# Shaping a minibinder for a nuclear transport factor 2 family protein

The target is a nuclear transport factor 2 family protein from Alphaproteobacteria.

Target sequence: MPSPSVLAAFVDLVHAGQFVEAYECFYAPSATVRENLEPPRVGLETLIAHERGVLARFKAVRGRAEAVLAAHDQVAINWVFEFDMGAGIVMTLEEMALQTWSGEKIVAERFYYDPAQMRPRGLEA

Starting binder, 66 residues: QKPSKKEEETLEVLIELLEDFIDDGGDFSFDGAIAEPIAEVLKEKYGHYEKVKEVLNKYEEKRLED

Backbone model:
């Protein structure tokens, strides 16, 4: 079970927009990440490459934890992300992450979300 | 008809992102979660523009390959 200070440090990196650093600091080398029902991405190098691809597509990405719940070796986080597309256009993703920790490293994570919420906004302004 | 300046900026943003999905294609879960709502908006609001019809055809072909 990660300590409260380890969890806070992880969330702080995400709040600061340091997503690659969060992977580097808090994910195990063999960590897996799964989106909904899709097959997982496997291994830290793959996770970072995917994250860099996401970040390159948008002008900015911002994330905030609305809730953090921890019990035993699991952490559940309600995330709100904004994807800034430029020209005043944004997409919002609200999702749940369920993480399994081994000591102070994440070994598995699954994101749960309804993709329909990601409809672009700001089209008419 | 020609898009307004604001519409042109919007079309550029939306089409570019959809084309990135078509070209890069990665895993359908997250990239598809971005692409599908973009395609829906383009079809619903901007489907009368030729460049939108073109990118939507490419997108549909990509979806059918998977």
């Amino acid at each position: 079970m990660p300590s409260p200070s380890v969890l806070a440090a992880f969330v702080d990196l995400v709040h600061a927009g340091q997503f690659v650093e969060a992977y580097e600091c808090f994910y195990a080398p063999s960590a897996t990440v799964r989106e909904n029902l899709e097959p997982p991405r496997v291994g830290l190098e793959t996770l970072i490459a995917h994250e860099r691809g996401v970040l390159a597509r948008f002008k900015a990405v911002r994330g905030r934890a609305e809730a953090v719940l921890a019990a035993h070796d699991q952490v559940a986080i309600n995330w709100v992300f904004e994807f800034d597309m430029g020209a005043g256009i944004v997409m919002t993703l609200e999702e749940m992450a369920l993480q399994t920790w081994s000591g102070e490293k994440i070994v598995a994570e699954r994101f749960y979300y309804d993709p329909a919420q990601m409809r672009p906004r700001g089209l008419e302004a | 008809q020609k898009p307004s300046k604001k519409e042109e900026e919007t079309l550029e943003v939306l089409i570019e992102l959809l084309e990135d999905f078509i070209d890069d294609g990665g895993d359908f879960s997250f990239d598809g979660a971005i692409a599908e709502p973009i395609a829906e908006v383009l079809k619903e609001k901007y489907g009368h523009y030729e460049k939108v019809k073109e990118v939507l055809n490419k997108y549909e072909e990509k979806r059918l390959e998977d």

Every structure and outcome here is a model's prediction, untested by experiment.

## The contact faces of the two helices

Does V41K+K45M, in the binder's second helix, gain or lose affinity? It is predicted to lose a great deal. In the starting design, Val41 rests on the target's Arg119 and Pro120, and Lys45 on its Leu123. The new design yields no reliable bound structure. A lysine beside Arg119 could be repelled, but either mutation may be responsible.

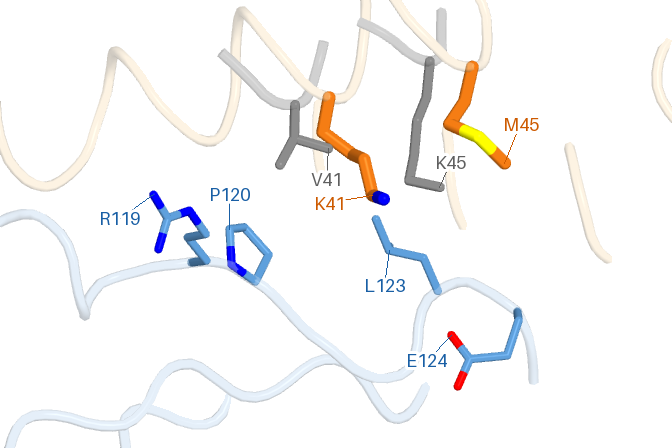
V41K+K45M near the target's Arg119, Pro120, Leu123 and Glu124, with old side chains gray, new ones orange and target residues blue. Only one of the repeated predictions is pictured each time, with dashes for its possible hydrogen bonds; a bond that most other predictions lack is treated as absent in the text.

Is V13F, in the first helix, expected to keep, gain or lose binding? It is likely to lose heavily. Val13 fits against the target's Met85 and Ile89, and with phenylalanine the complex can no longer be modelled with confidence. The ring is probably too large for this hydrophobic spot.

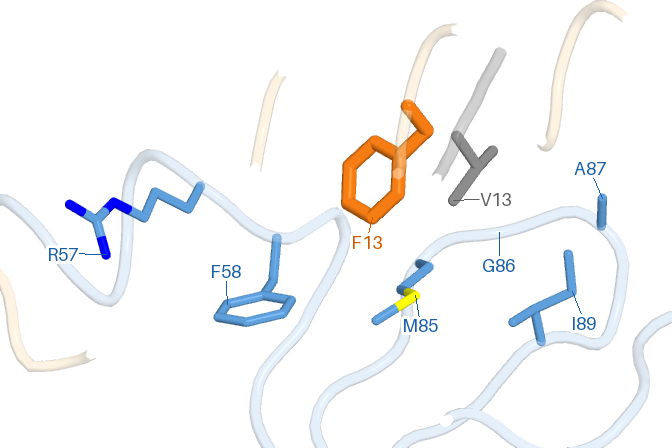
V13F with the target's Phe58, Met85 and Ile89.

Would swapping the running best, still the starting design, for D27E+E44F improve our binder? No, the prediction is a setback. Binder position 27, in a loop, has no lasting contact with either side chain. Glu44, in the second helix, forms a salt bridge with the target's Arg119, and phenylalanine finds no replacement partner. That lost charge pair is a plausible cause, though this design cannot separate the mutations.

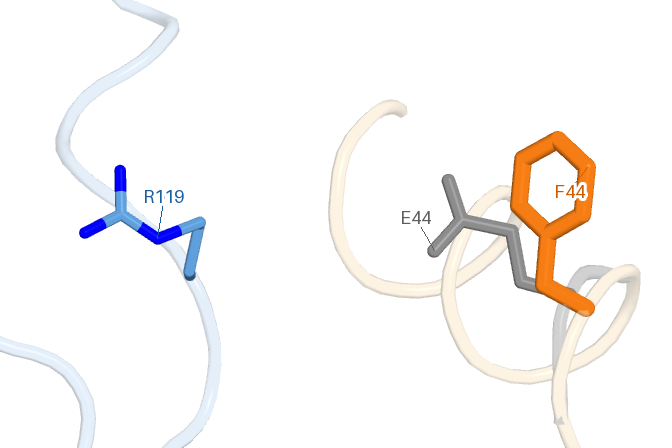
E44F beside the target's Arg119.

What does K6F, early in the first helix, do to affinity? Predicted affinity falls. Lys6 only brushes the target's Ala87 and Ala125, whereas phenylalanine lies against its Glu124. An acidic neighbor may suit lysine better than an oily ring, but the contacts offer no clear explanation.

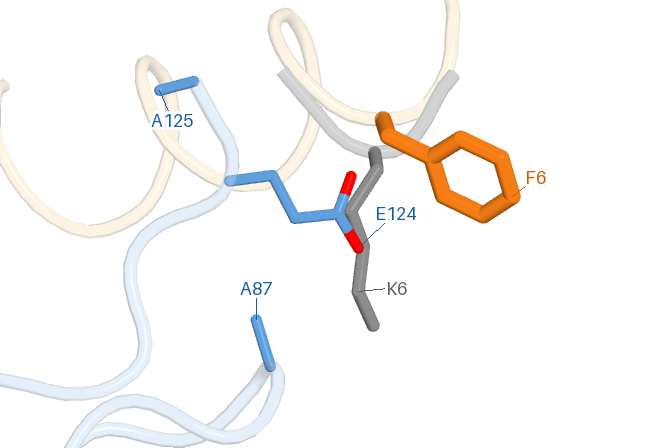
K6F with the target's Ala87, Glu124 and Ala125.

How is binding expected to respond to E44P? It is likely to weaken. The salt bridge to the target's Arg119 disappears again, and the binder's Lys45 leaves the target's Leu123. Proline may also distort the helix, but both replacements of Glu44 remove the same charge pair, suggesting that it matters.

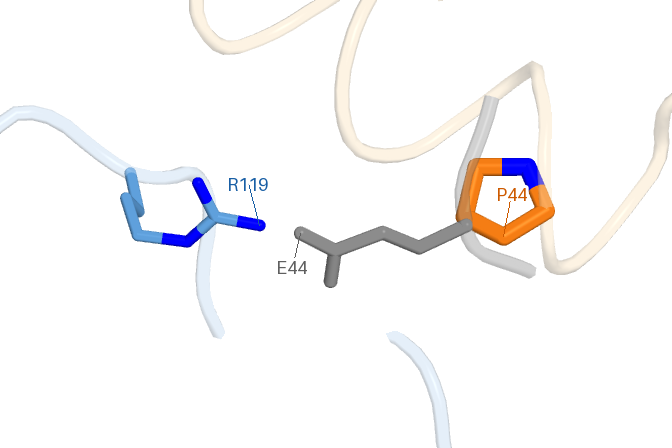
E44P beside the target's Arg119.

## Along the target's Arg57 and its loops

Would D20S+P37H, with a mutation in each helix, make a better binder? Yes, it is a predicted improvement. Asp20 hardly reaches the target's Arg57, while Ser20 hydrogen-bonds to it, including through the backbone. Pro37 leans on the target's Met118. His37 keeps that contact, adds Ala116 and Arg119, and hydrogen-bonds to the backbone of Ala116. Either mutation could supply the benefit, and both are carried forward in the new running best.

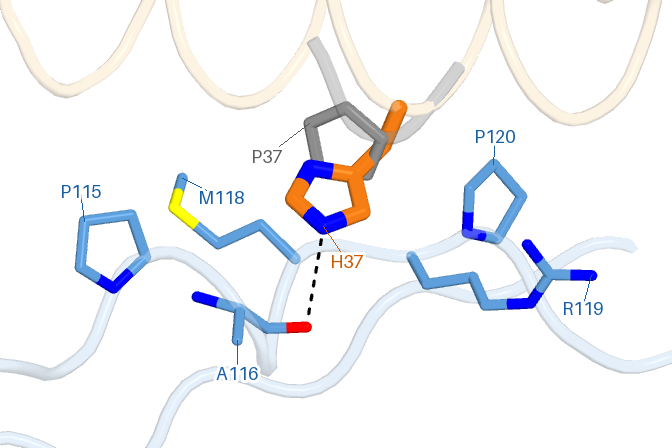
P37H with the target's Pro115, Ala116, Met118 and Arg119.

Does L14F+F30Y, again spanning both helices, raise or lower affinity? Predicted affinity drops sharply, and no trustworthy complex emerges. In the running best, Leu14 touches the target's Ile89 and Pro120, while Phe30 nestles among its Val54, Phe83, Leu93 and Met118. Extra bulk at 14 or a hydroxyl in the greasy surroundings of 30 could each be to blame.

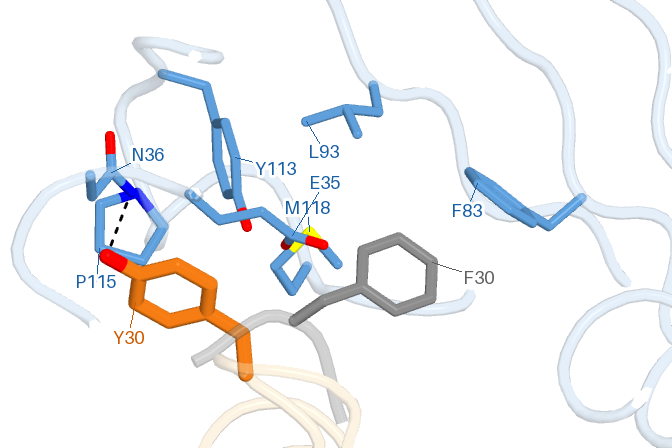
F30Y with the target's Phe83, Leu93, Tyr113 and Met118.

Should we expect T10Q, in the first helix, to keep, gain or lose binding? It is likely to gain. Thr10 simply sits against the target's Ile89. Glutamine keeps that contact, extends to Ala87 and Leu123, and hydrogen-bonds to the backbone of Ala87, Gly122 and Glu124. Its amide, which can both donate and accept hydrogen bonds, seems well suited to bridging these target loops. The binder's Lys45 also gains a bond to the Glu124 backbone. T10Q joins the running best.

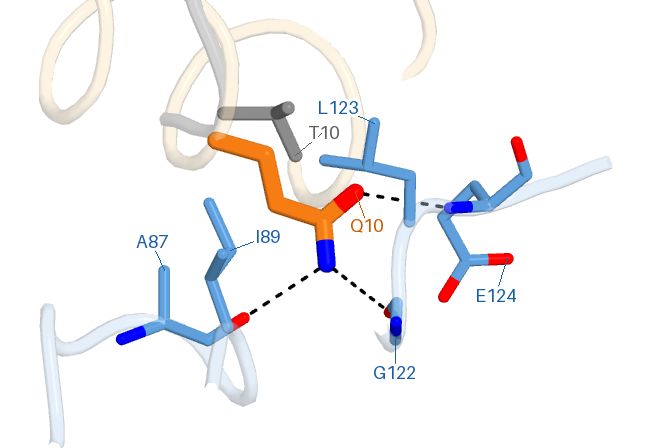
T10Q with the target's Ala87, Ile89, Gly122, Leu123 and Glu124.

## Along the first helix

Would adding E16S improve the running best? No, it is predicted to be a lateral move. Neither glutamate nor serine at binder position 16 stays in touch with the target, so there seems little to gain or lose.

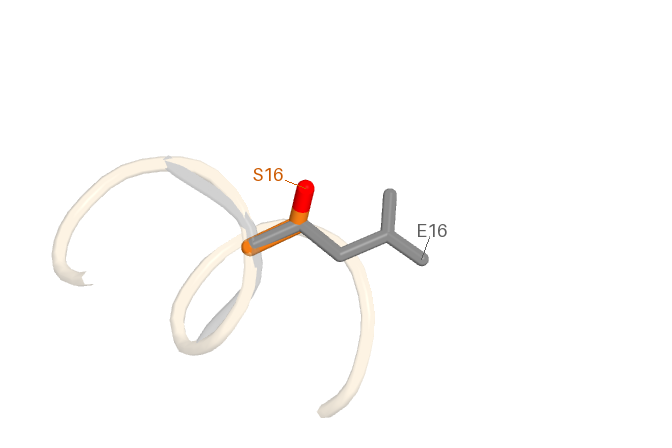
E16S, with no target residue close enough to be drawn.

Does E9R gain or lose affinity? Neither, as predicted affinity is about the same. Both side chains merely graze the target's Ala87. A salt bridge appears between the binder's Lys6 and the target's Glu124, without evident benefit, and Glu9 stays.

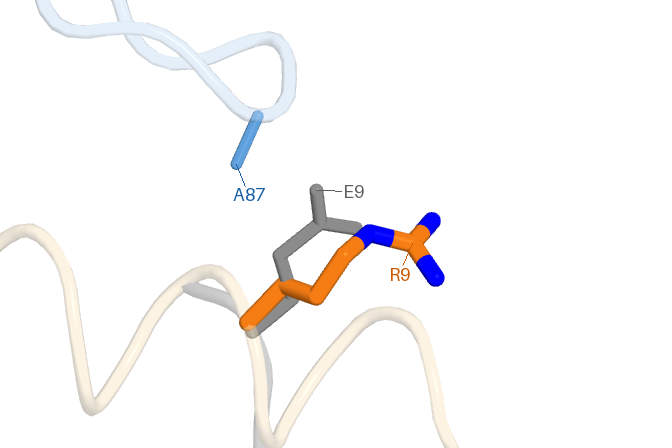
E9R near the target's Ala87.

What is the outlook for binding with L17I? It is likely to hold steady. Leu17 lies against the target's Arg57 and Met85, and isoleucine retains only Met85. A similarly sized hydrophobic side chain appears sufficient here. The running best keeps leucine.

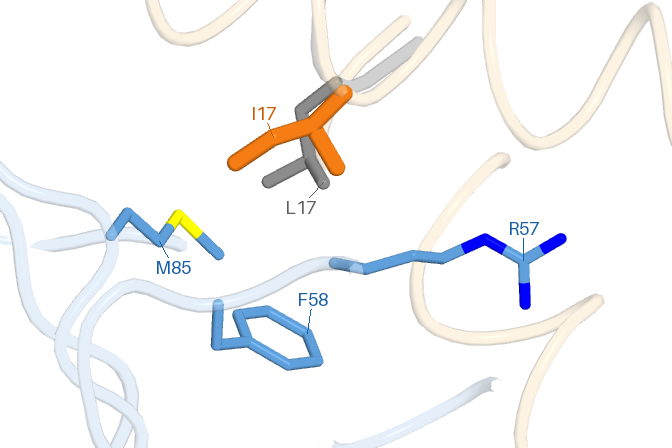
L17I with the target's Arg57, Phe58 and Met85.

## The hydrophobic center and its surroundings

Would I34L, in the second helix, be a step up from the running best? Yes, the model predicts an improvement. Ile34 contacts the target's Phe58, Met91 and Met118, and leucine trades Met118 for Met85. The binder's Phe30 also exchanges the target's Val54 for Phe58 and Met91. Branching farther from the backbone may let leucine and its aromatic neighbor fit this patch more snugly. I34L is carried forward.

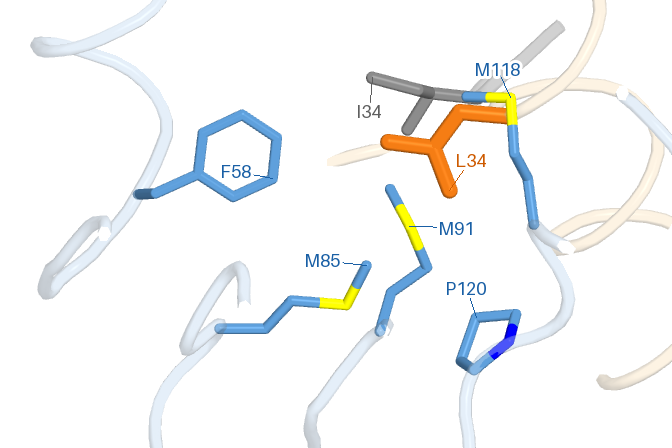
I34L with the target's Phe58, Met85, Met91 and Met118.

Does E40D, farther along that helix, shift affinity? Predicted affinity is essentially unchanged. Glutamate and the shorter aspartate both carry a negative charge and only skim the target's Arg119. Glu40 remains.

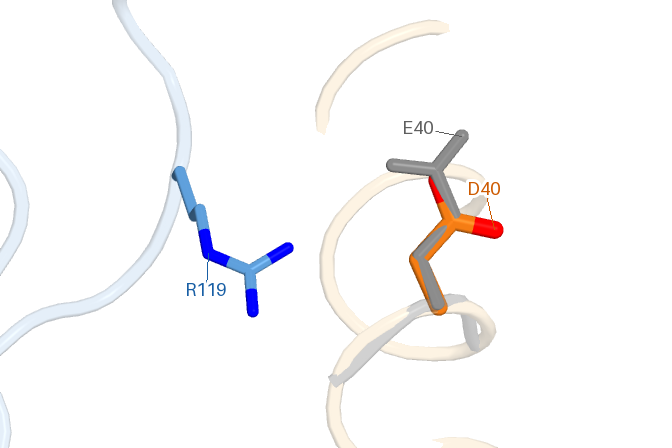
E40D near the target's Arg119.

Is Q10I likely to keep, gain or lose binding? It is expected to lose. Isoleucine still touches the target's Ile89 and Leu123, but cannot make glutamine's hydrogen bonds to the loop backbones. The binder's Leu14 and Lys45 also lose their respective links to the target's Leu123 and Glu124. With both threonine and isoleucine behind glutamine, the long reach to a polar tip looks important.

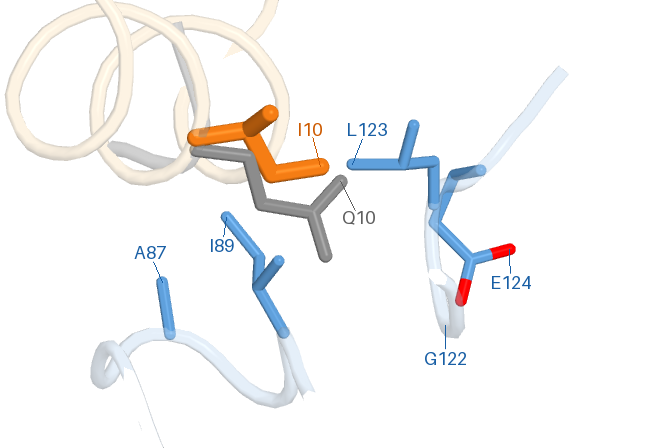
Q10I with the target's Ala87, Ile89, Gly122, Leu123 and Glu124.

## The edges of the interface

Would S29G, at the start of the second helix, improve our binder? No, the prediction is a sideways step. Ser29 has only glancing contact with the target's Asn36, Glu38 and Tyr113, and glycine is similarly peripheral. The binder's Phe30 picks up a backbone hydrogen bond to the target's Glu35, but the design is not adopted.

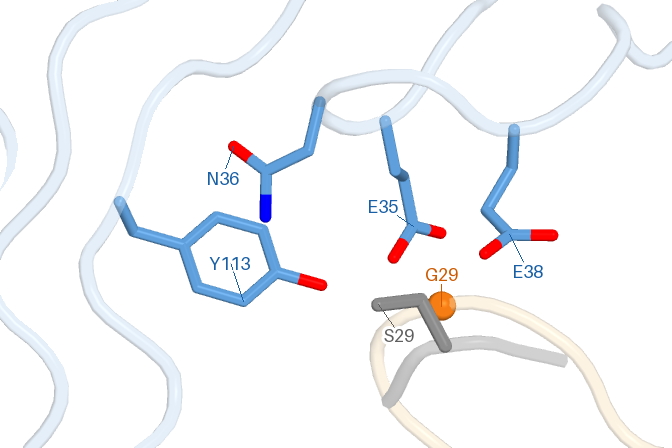
S29G with the target's Glu35, Asn36, Glu38 and Tyr113.

Which way does E40P move affinity? The predicted direction is down. Little is lost directly, since Glu40 scarcely meets the target's Arg119. Distant contacts rearrange, however: the binder's Phe28 and Ser29 gain hydrogen bonds, while Lys6 loses one to the target's Ala87 and Ser20 loses its backbone bond to Arg57. Because aspartate is tolerated here, proline probably does its harm by disturbing the helix.

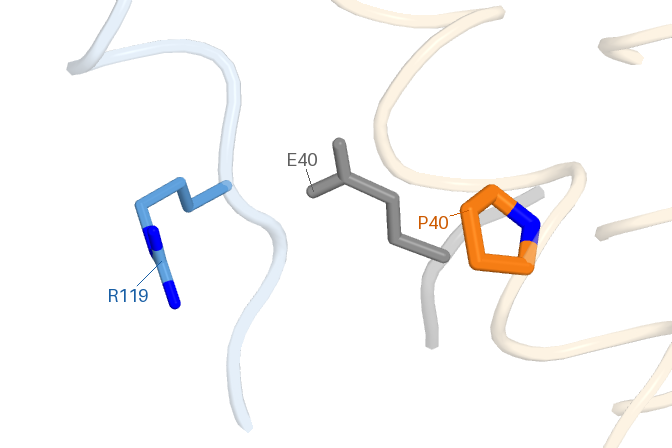
E40P near the target's Arg119.

Is S29T expected to keep, gain or lose binding? It is likely to keep it. Where serine hovers at the edge, threonine hydrogen-bonds to the target's Glu38 and settles against Tyr113 and Pro115. The contacts do not explain why this brings no advantage, and Ser29 stays.

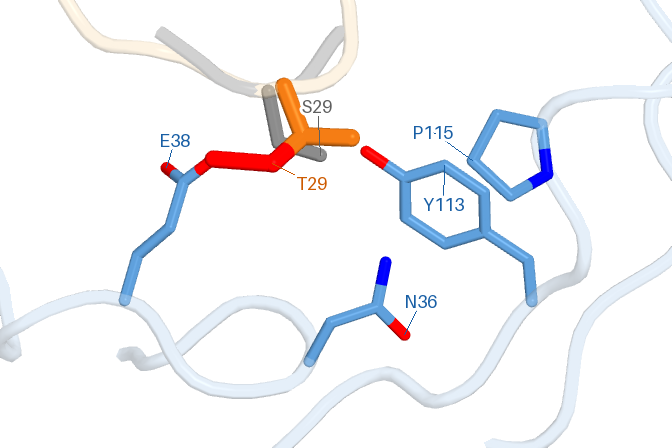
S29T with the target's Asn36, Glu38, Tyr113 and Pro115.

Would D24W, at the end of the first helix, improve on the running best? No, it is a predicted setback. Asp24 forms a salt bridge with the target's Arg57 in the starting design, but makes only faint contact in the running best. Tryptophan lies against the target's Gly53 and Arg57. That extra surface may not make up for removing a negative charge near the arginine.

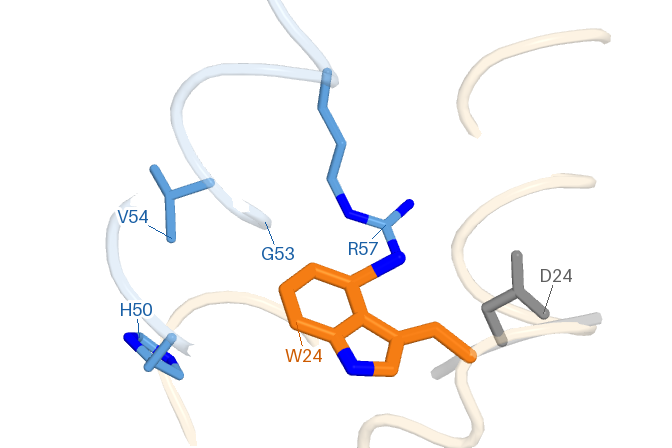
D24W with the target's His50, Gly53, Val54 and Arg57.

## The whole interface

The best design overall carries T10Q+D20S+I34L+P37H. It is predicted to bind far better than the starting design, and its interface is modelled with confidence.

Final sequence: QKPSKKEEEQLEVLIELLESFIDDGGDFSFDGALAEHIAEVLKEKYGHYEKVKEVLNKYEEKRLED

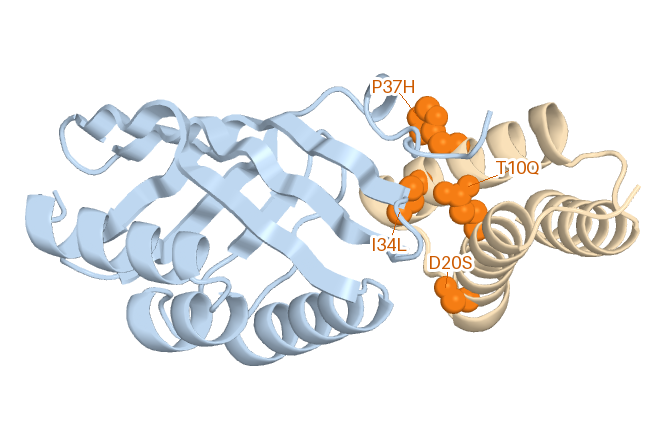
The final complex, with the target pale blue, the binder pale orange and the side chains that differ from the start as orange spheres.

The predictions favor a closely fitted hydrophobic center. The binder's Phe30 and Leu34 cover the target's Phe58, Phe83, Met85, Met91, Leu93 and Met118. Beside them, the binder's Val13, Leu14 and Leu17 supply modest aliphatic side chains for the target's Met85, Ile89 and Leu123, with isoleucine also acceptable at 17.

Around that center, the predictions favor well-placed polar groups. Binder position 10 prefers glutamine, which reaches the backbone of the target's loops. Ser20 and His37, favored as a pair, hydrogen-bond to the target's Arg57 and, in the final model, its Pro115 backbone. The acidic Asp31 and Glu44 pair with the target's Arg57 and Arg119, while the binder's Val41 and Lys45 lie against the target's Leu123.

The predictions argue against large aromatics at binder positions 6, 13 and 24, proline at 40 or 44, and giving up the charge on Glu44. They also strongly disfavor V41K+K45M and L14F+F30Y as pairs. The mutations tried at 9, 16 and 29 make little difference, even when they add contacts.